# Study Guide: Matching a Minibinder to a Greasy, Charged Helical Face

The target is a uridine/cytidine kinase from the Bacteroidota/Chlorobiota group, an enzyme that phosphorylates uridine and cytidine. The shown sequence may be one domain of it. The binder is an 81-residue minibinder.

Target sequence: MKKPFIVGITGGSASGKTLFLDKLLHTFEPGQVCLISQDNYYKARHLQPIDDKGVHNFDTPNSIDFEQYAEDIRKIGNGETVYRQEYTFNNPNKKPKMLEFAPAPVVVVEGIFVLYYPELANLLDLKVFIDAKEYIKLKRRIVRDKVERGYDLDDVLYRYEMHVMPTYEKYIEPFKHDADLIIPNNRNFDRALDVIRTYLRVRTE

Starting binder sequence: VDIDNPDVIVGGVTMREITQALIAFPVIYRLRRQGASPEEIIRRIGQVYKEELPELRDASDDEAEAVAERVYRRVVRAIDR

Computed backbone of the complex, before any changes:
Amino acid sequence: MKKPFIVGITGGSASGKTLFLDKLLHTFEPGQVCLISQDNYYKARHLQPIDDKGVHNFDTPNSIDFEQYAEDIRKIGNGETVYRQEYTFNNPNKKPKMLEFAPAPVVVVEGIFVLYYPELANLLDLKVFIDAKEYIKLKRRIVRDKVERGYDLDDVLYRYEMHVMPTYEKYIEPFKHDADLIIPNNRNFDRALDVIRTYLRVRTE
Amino acid sequence: VDIDNPDVIVGGVTMREITQALIAFPVIYRLRRQGASPEEIIRRIGQVYKEELPELRDASDDEAEAVAERVYRRVVRAIDR
């Protein structure tokens, strides 16, 4: 197998990164693309940082086992298959699966901090930053949190002040200029998606 | 819940009000840390509202700033409590 082409896909929490990734991956056959998501590299809950008010903060780089994430990406890049238990955020209603990350011509590395970690960023052959209007994703978060947790708008705004904006300003936005491509999601990203899809198809040949 | 319907009510507030607050928040957060006056912040929010909100696209600056001032006071009260 030729050396894999490794694509990093990042953006802020409201960027539309997940939708972009879903639409991208649907166009490839099984075995052509390996997806390895940051979401499976969260540290255990008891190791997560706690803010000054005793609240666990999953929105910080210290929440992620980036050393293992980078090591697993190196193994896949060297032709090794990696097995990893799915991270379920301690959801008692979900049985964690054993995930298989098999080598493929294209490897997609996805996460909000993938440009922040030098050892991880240096593994990426292409760095894509999805720049989207965050308020759409945050509206969905408020609806979910209100239904599940009883938070009102004022509580969400307080948490945004304490956790979300500091994280974005410190660990995400400064690395936007390190991306090879910045994809705006003002109306949609369909034309940019077509460009990336076409390029990655060449890389799977 | 249809988040694209501005009249939907979630937790006692409309989606319109939620959207207005979420658009205003980064402007308030960033400009307060830079030492901008409330008046400068409200003016900037009004400009962003005319750019982002269909219902205010054709509004005068005064109309957009009136909405922005109401939202500014709500957001500041929430984060300063």

The site is mostly helical, and its chemistry is mixed. Target residues L138, I142, V143, L157 and M165 offer greasy surface, Y135 and Y160 add aromatic rings, and K133, K139, E161 and E169 bring charge. A binder must bury the first kind without stranding the second. The starting design lays its helix 1 here, with F25 among the greasy residues and R33 near E169.

Nothing here was measured at the bench: structures and outcomes alike are computed.

Each trial changes the parent sequence, meaning the best design so far. The parent is at first the starting design.

## Trial 1: V10L + F25D

Problem: V10, in a loop, touches target V143 and K146. F25, on helix 1, packs against L157, Y160, E161 and M165. Predict the consequence of V10L + F25D for target engagement.

Solution: Probably much weaker engagement; the parent sequence stays. The model settles on no trustworthy pose, so new contacts cannot be read. A likely reason is that D25 puts a negative charge among greasy residues and near E161, though V10L is not tested separately.

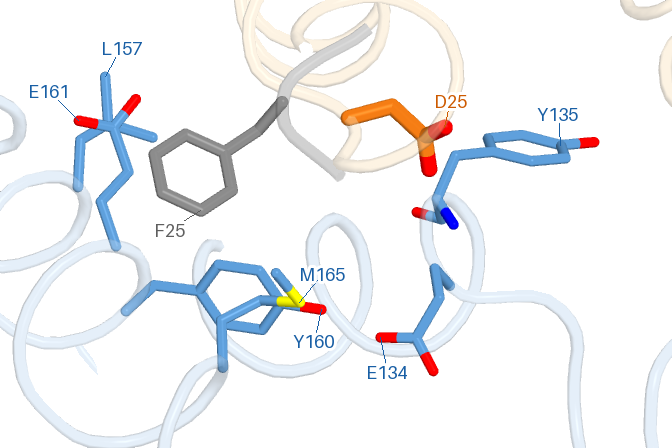
Close-up of F25D, with the old side chain in gray, the new one in orange and target residues E134, Y135, L157, Y160, E161 and M165 in blue. Only one of the repeated predictions is pictured each time, with dashes for its possible hydrogen bonds; the text follows the consensus of the predictions, so the two can differ.

## Trial 2: A21G + P26L

Problem: On helix 1, A21 touches target L157, while P26 only grazes M165. If we swap in the A21G + P26L variant, does the binder hold onto the target any differently?

Solution: Yes, it is predicted to hold on better, and both mutations join the parent sequence. G21 has no steady contact, but L26 packs against E134, Y135, L138 and M165. The larger greasy side chain probably helps, although the pose also shifts and the two mutations are not separated.

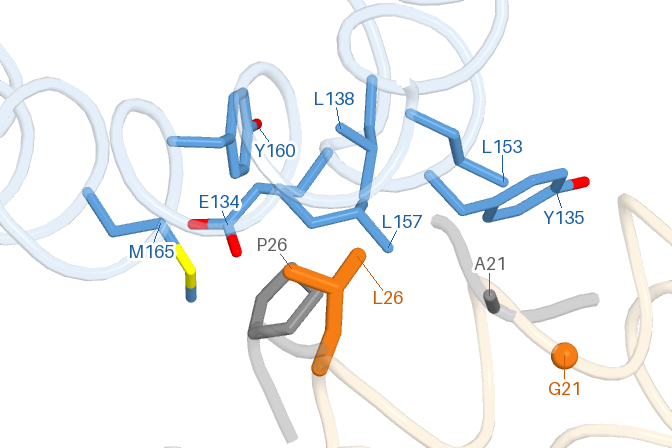
Close-up of P26L and A21G, with target residues E134, Y135, L138, L153, L157, Y160 and M165.

## Trial 3: I23L + F25V

Problem: I23 packs on target Y135, and F25 now packs on L138 and E161. Does the binder bind the target better with I23L + F25V?

Solution: No, worse, by prediction; the parent sequence stays. L23 keeps Y135, and V25 touches L157, Y160 and E161. The pose shifts, L26 loses L138, and R30 loses its salt bridge with E169. V25 may simply be too small to fill the space F25 filled, but the pair leaves this unproven.

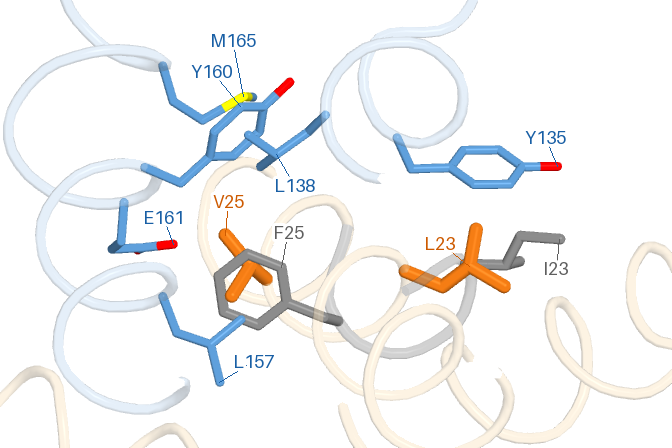
Close-up of F25V and I23L, with target residues Y135, L138, L157, Y160, E161 and M165.

## Trial 4: F25I + L26R

Problem: F25 packs on target L138 and E161; its neighbor L26 packs on E134, Y135, L138 and M165. For binding to the target, is the F25I + L26R variant an upgrade or a downgrade?

Solution: A downgrade, and a large one, by prediction; the parent sequence stays. No reliable pose emerges, so the contacts explain nothing directly. One plausible cause is the loss of greasy surface at 26 to a charged side chain, with the loss of the ring at 25 as another.

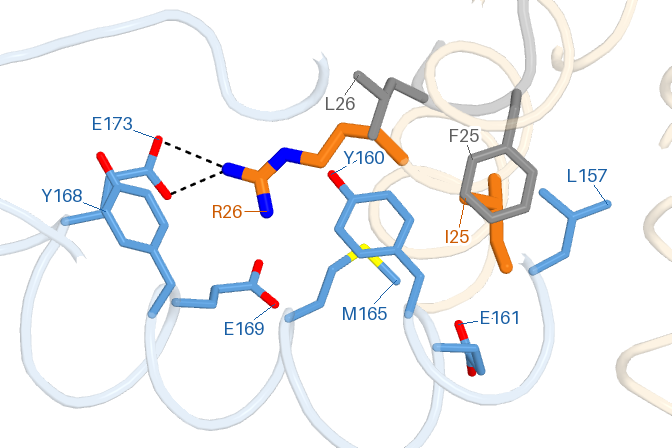
Close-up of L26R and F25I, with target residues L157, Y160, E161, M165, Y168, E169 and E173.

## Trial 5: I3V

Problem: I3, in a loop, makes a backbone hydrogen bond to target K139, and its side chain packs on K139, R140 and V143. Does I3V improve binding, or is it a liability?

Solution: It's a predicted liability, and the parent sequence stays. V3 keeps the backbone hydrogen bond and the packing on K139 and V143, but loses R140. With only one mutation made, the shorter side chain's reduced reach is the likely reason.

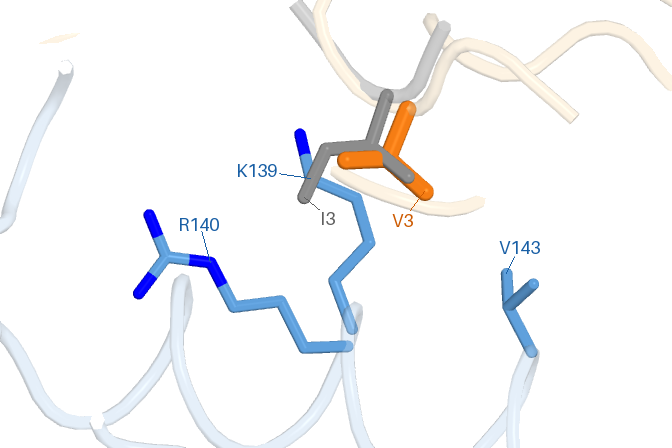
Close-up of I3V, with target residues K139, R140 and V143.

## Trial 6: F25Y + L26P + R33A

Problem: F25 packs on target L138 and E161, L26 packs on E134, Y135, L138 and M165, and R33 forms a salt bridge with E169. Predict the consequence of F25Y + L26P + R33A for target engagement.

Solution: Probably much weaker engagement; the parent sequence stays. The model finds no dependable pose. L26P gives up greasy surface and R33A removes a charge, so either could contribute, but the trial cannot divide the blame among the three.

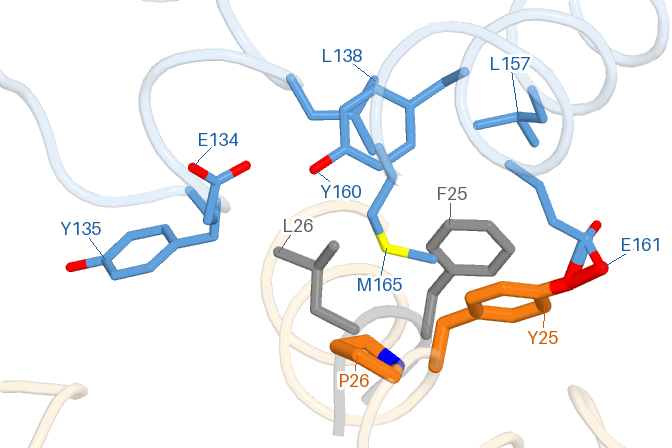
Close-up of F25Y and L26P, with target residues E134, Y135, L138, L157, Y160, E161 and M165.

## Trial 7: L22A + F25Y + Y49F

Problem: L22 packs on target L138, K139 and I142, and F25 on L138 and E161. Y49, on helix 2, has no steady target contact. If we swap in the L22A + F25Y + Y49F variant, does the binder hold onto the target any differently?

Solution: Yes, it is predicted to hold on better, and all three mutations join the parent sequence. A22 keeps only L138, and F49 still touches nothing. Y25 packs on L138 and L157 and hydrogen-bonds to E161 and to the backbone of L157. A ring with a polar group plausibly suits this mixed spot, but the gain belongs to the set. Elsewhere, D4 gains a salt bridge with R187 while R30 loses E169.

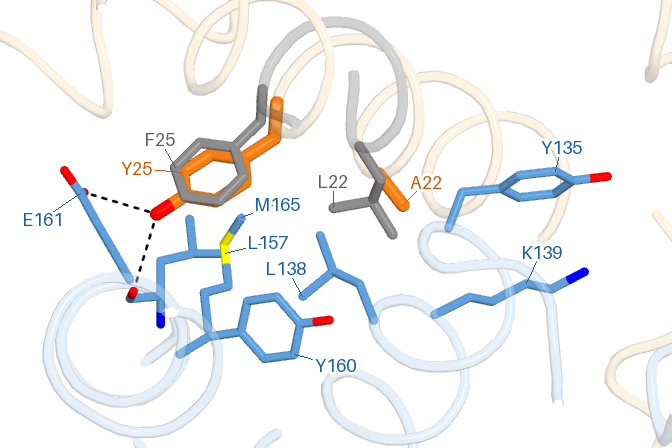
Close-up of F25Y and L22A, with target residues Y135, L138, K139, L157, Y160, E161 and M165.

## Trial 8: Y25E + E52V

Problem: Y25 packs on target L138 and L157, with hydrogen bonds to E161 and the L157 backbone. E52, on helix 2, forms a salt bridge with K133 and a hydrogen bond to Y135. Does the binder bind the target better with Y25E + E52V?

Solution: No, worse, by prediction; the parent sequence stays. E25 still touches L138, L157, E161 and M165, but now sits near E161 with the same charge. V52 has no steady contact. Repulsion at 25 is a likely factor; the lost salt bridge may be another.

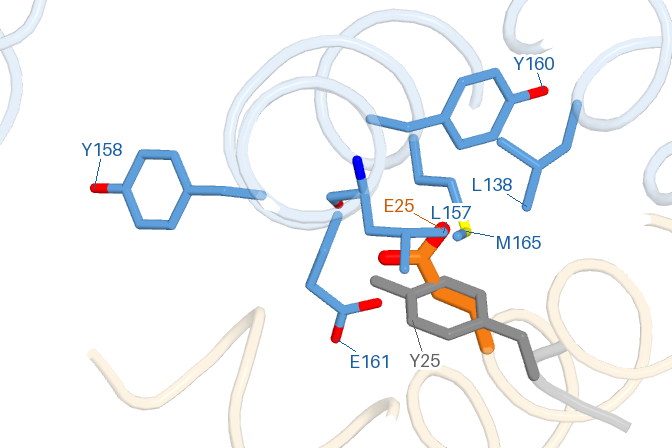
Close-up of Y25E, with target residues L138, L157, Y158, Y160, E161 and M165.

## Trial 9: R33I + E52K

Problem: R33 forms a salt bridge with target E169, and E52 pairs with K133 and hydrogen-bonds to Y135. For binding to the target, is the R33I + E52K variant an upgrade or a downgrade?

Solution: Neither; it's predicted to be a sideways move, and the parent sequence stays. I33 and K52 both lack steady contacts. V1 regains V143, V13 reaches K146 and Y25 reaches Y160, which may offset the lost charge pairs.

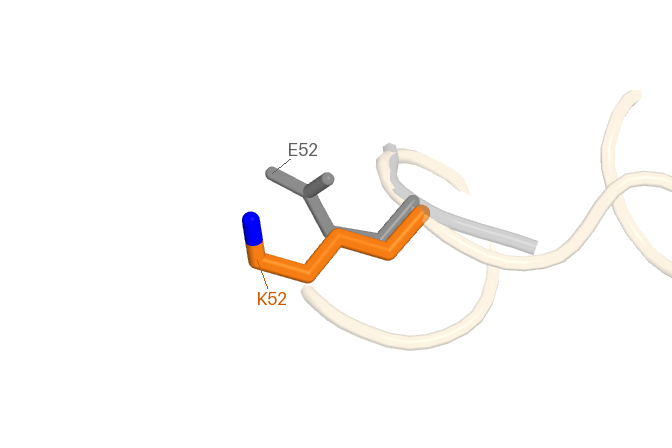
Close-up of E52K, with the old binder laid onto the new pose; no target residue is close enough to be drawn.

## Trial 10: Y25W

Problem: Y25 packs on target L138 and L157 and hydrogen-bonds to E161 and the L157 backbone. Does Y25W improve binding, or is it a liability?

Solution: It improves binding, by prediction, and W25 joins the parent sequence. W25 loses both hydrogen bonds but packs on L138, L157, Y160, E161 and M165. The larger aromatic surface probably outweighs them. R30 also regains its salt bridge with E169, while D4 loses R187.

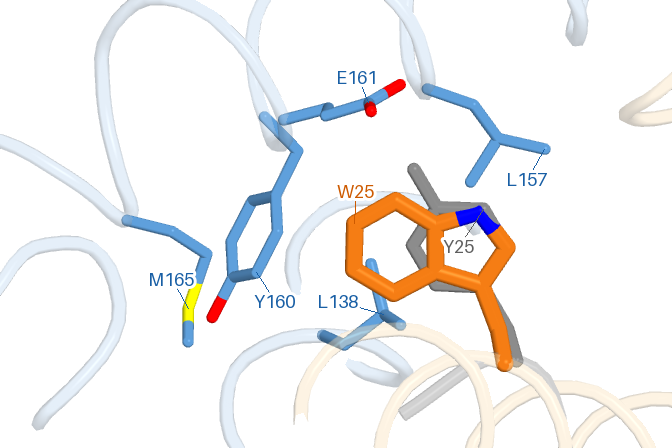
Close-up of Y25W, with target residues L138, L157, Y160, E161 and M165.

## Trial 11: A22K

Problem: A22 packs on target L138 and K139. Predict the consequence of A22K for target engagement.

Solution: Probably much weaker engagement; the parent sequence stays. No credible pose results. A long, positively charged side chain is likely a poor match for a position beside greasy L138 and like-charged K139.

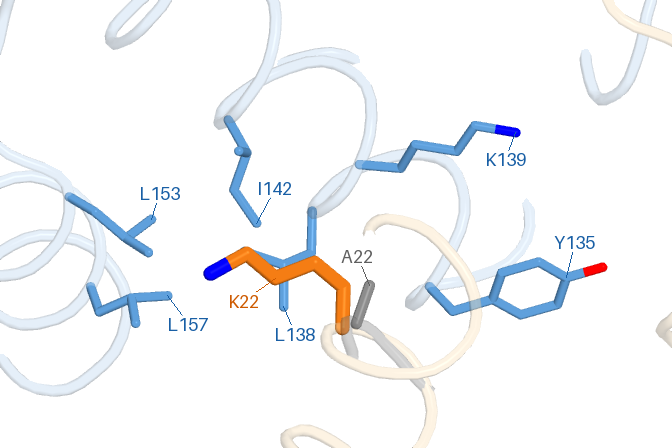
Close-up of A22K, laid onto the earlier design's pose, with target residues Y135, L138, K139, I142, L153 and L157.

## Trial 12: R33K

Problem: R33 forms a salt bridge with target E169. If we swap in the R33K variant, does the binder hold onto the target any differently?

Solution: Not really; the prediction is about the same as before, and the parent sequence stays. K33 keeps the salt bridge with E169, as expected when one positive charge replaces another.

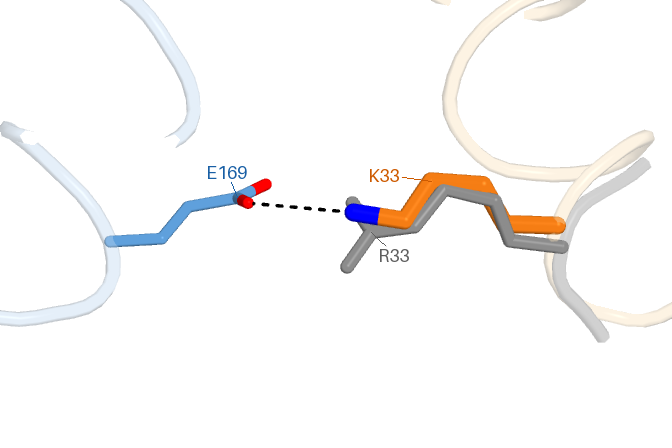
Close-up of R33K, with target residue E169.

## Trial 13: L26F + R30K + E52Y

Problem: L26 packs on target E134, Y135, L138 and M165, R30 forms a salt bridge with E169, and E52 pairs with K133 and hydrogen-bonds to Y135. Does the binder bind the target better with L26F + R30K + E52Y?

Solution: No, much worse, by prediction; the parent sequence stays. F26 keeps only E134 and M165, K30 has no steady contact, and Y52 packs on Y135 without the salt bridge. Poorer packing at 26 may contribute, but no single mutation can be blamed.

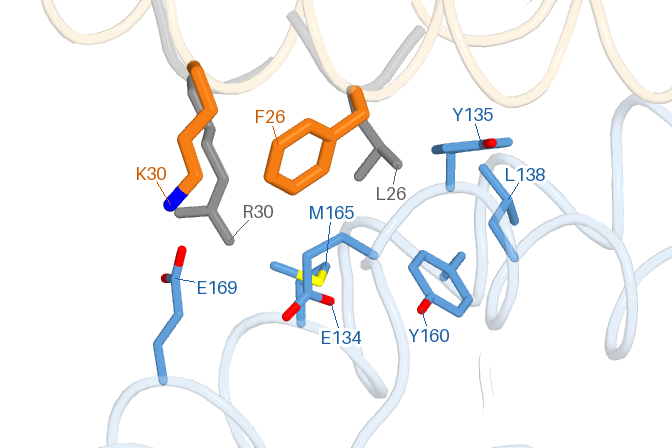
Close-up of L26F and R30K, with target residues E134, Y135, L138, Y160, M165 and E169.

## Trial 14: I23L + A64V

Problem: I23 packs on target Y135, while A64, on helix 3, has no steady target contact. For binding to the target, is the I23L + A64V variant an upgrade or a downgrade?

Solution: Neither; it's a predicted sideways move, and the parent sequence stays. L23 still packs on Y135 and V64 touches nothing. Swapping greasy side chains of similar size probably changes little, even though L26 and R30 lose some contacts.

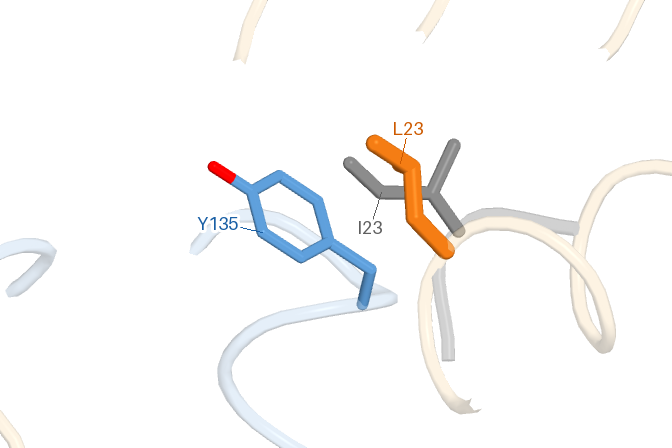
Close-up of I23L, with target residue Y135.

## Trial 15: I3D + A22I + W25F

Problem: I3 packs on target K139, R140 and V143 and makes a backbone hydrogen bond to K139. A22 packs on L138 and K139, and W25 on L138, L157, Y160, E161 and M165. Does I3D + A22I + W25F improve binding, or is it a liability?

Solution: It's a liability, and a large one, by prediction; the parent sequence stays. D3 keeps the backbone hydrogen bond but loses R140 and V143. F25 loses Y160 and M165. I22 actually gains Y135 and I142, so added contact there does not rescue the set. Lost greasy surface at 3 and 25 is the likelier reason.

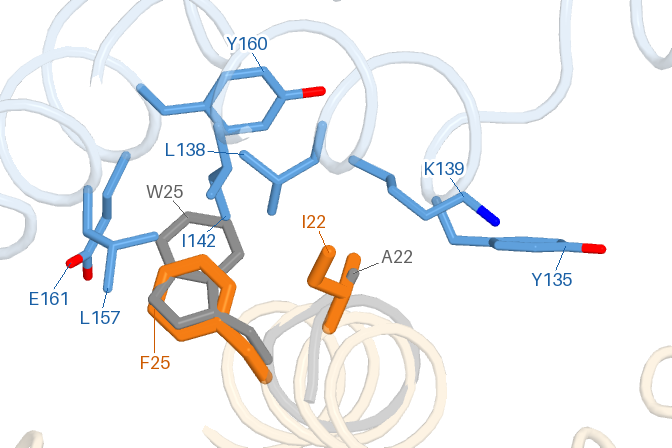
Close-up of W25F and A22I, with target residues Y135, L138, K139, I142, L157, Y160 and E161.

## Trial 16: L26M + R30K + F49Y

Problem: L26 packs on target E134, Y135, L138 and M165, R30 forms a salt bridge with E169, and F49 has no steady target contact. Predict the consequence of L26M + R30K + F49Y for target engagement.

Solution: Probably stronger engagement, and all three mutations join the parent sequence. M26 keeps E134, L138 and M165 but loses Y135; K30 only comes near E134 and M165; Y49 touches nothing. Y29 gains a hydrogen bond to E169. These contacts do not clearly explain the gain.

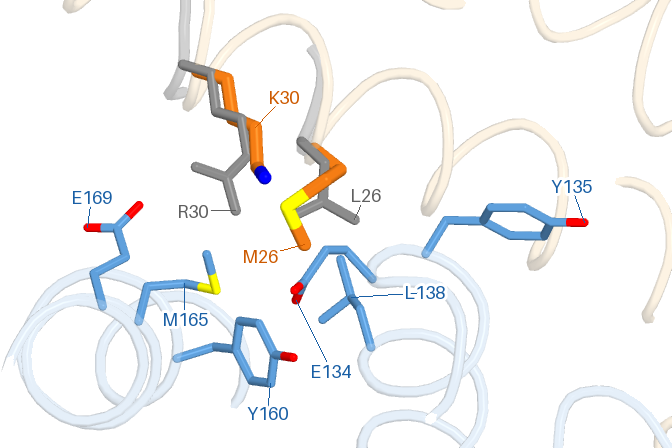
Close-up of L26M and R30K, with target residues E134, Y135, L138, Y160, M165 and E169.

## The final sequence

The parent sequence after Trial 16 is the overall best, predicted to be far better than the starting design. It carries A21G, P26M, L22A, F25W and R30K; position 49 is back to its original tyrosine.

Final binder sequence: VDIDNPDVIVGGVTMREITQGAIAWMVIYKLRRQGASPEEIIRRIGQVYKEELPELRDASDDEAEAVAERVYRRVVRAIDR

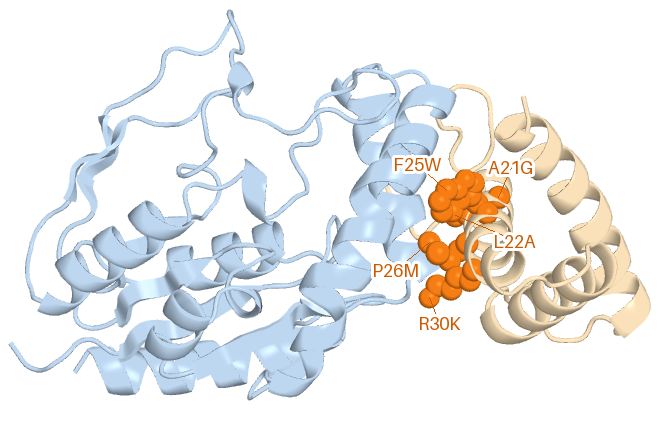
The whole final complex, target in pale blue and binder in pale orange, with side chains that differ from the start as orange spheres.

## What this target wants from a binder

The predictions favor a large aromatic side chain at binder position 25, against target L138, L157, Y160 and M165. Tryptophan over tyrosine is the clearest case, tested alone. Acids fare poorly there, as do the smaller valine and isoleucine, though always alongside other mutations.

At 26, they favor a flexible greasy side chain, leucine or methionine, near L138 and M165. Arginine, proline and phenylalanine appear only in sets that lose ground.

Position 3 favors isoleucine: valine alone is worse. Position 22 favors small alanine; lysine alone is far worse, and isoleucine fails within a set. Position 23 accepts isoleucine or leucine against Y135.

The charged rim is more forgiving. At 33, lysine matches arginine opposite E169, and even isoleucine is tolerated alongside E52K. E52 pairs sensibly with K133, but its value remains unsettled. R30K appears in both a losing and a winning set, so it decides neither.

Above all, the predictions advise against putting charge into the greasy center of helix 1, and against judging a mutation by how many neighbors it touches.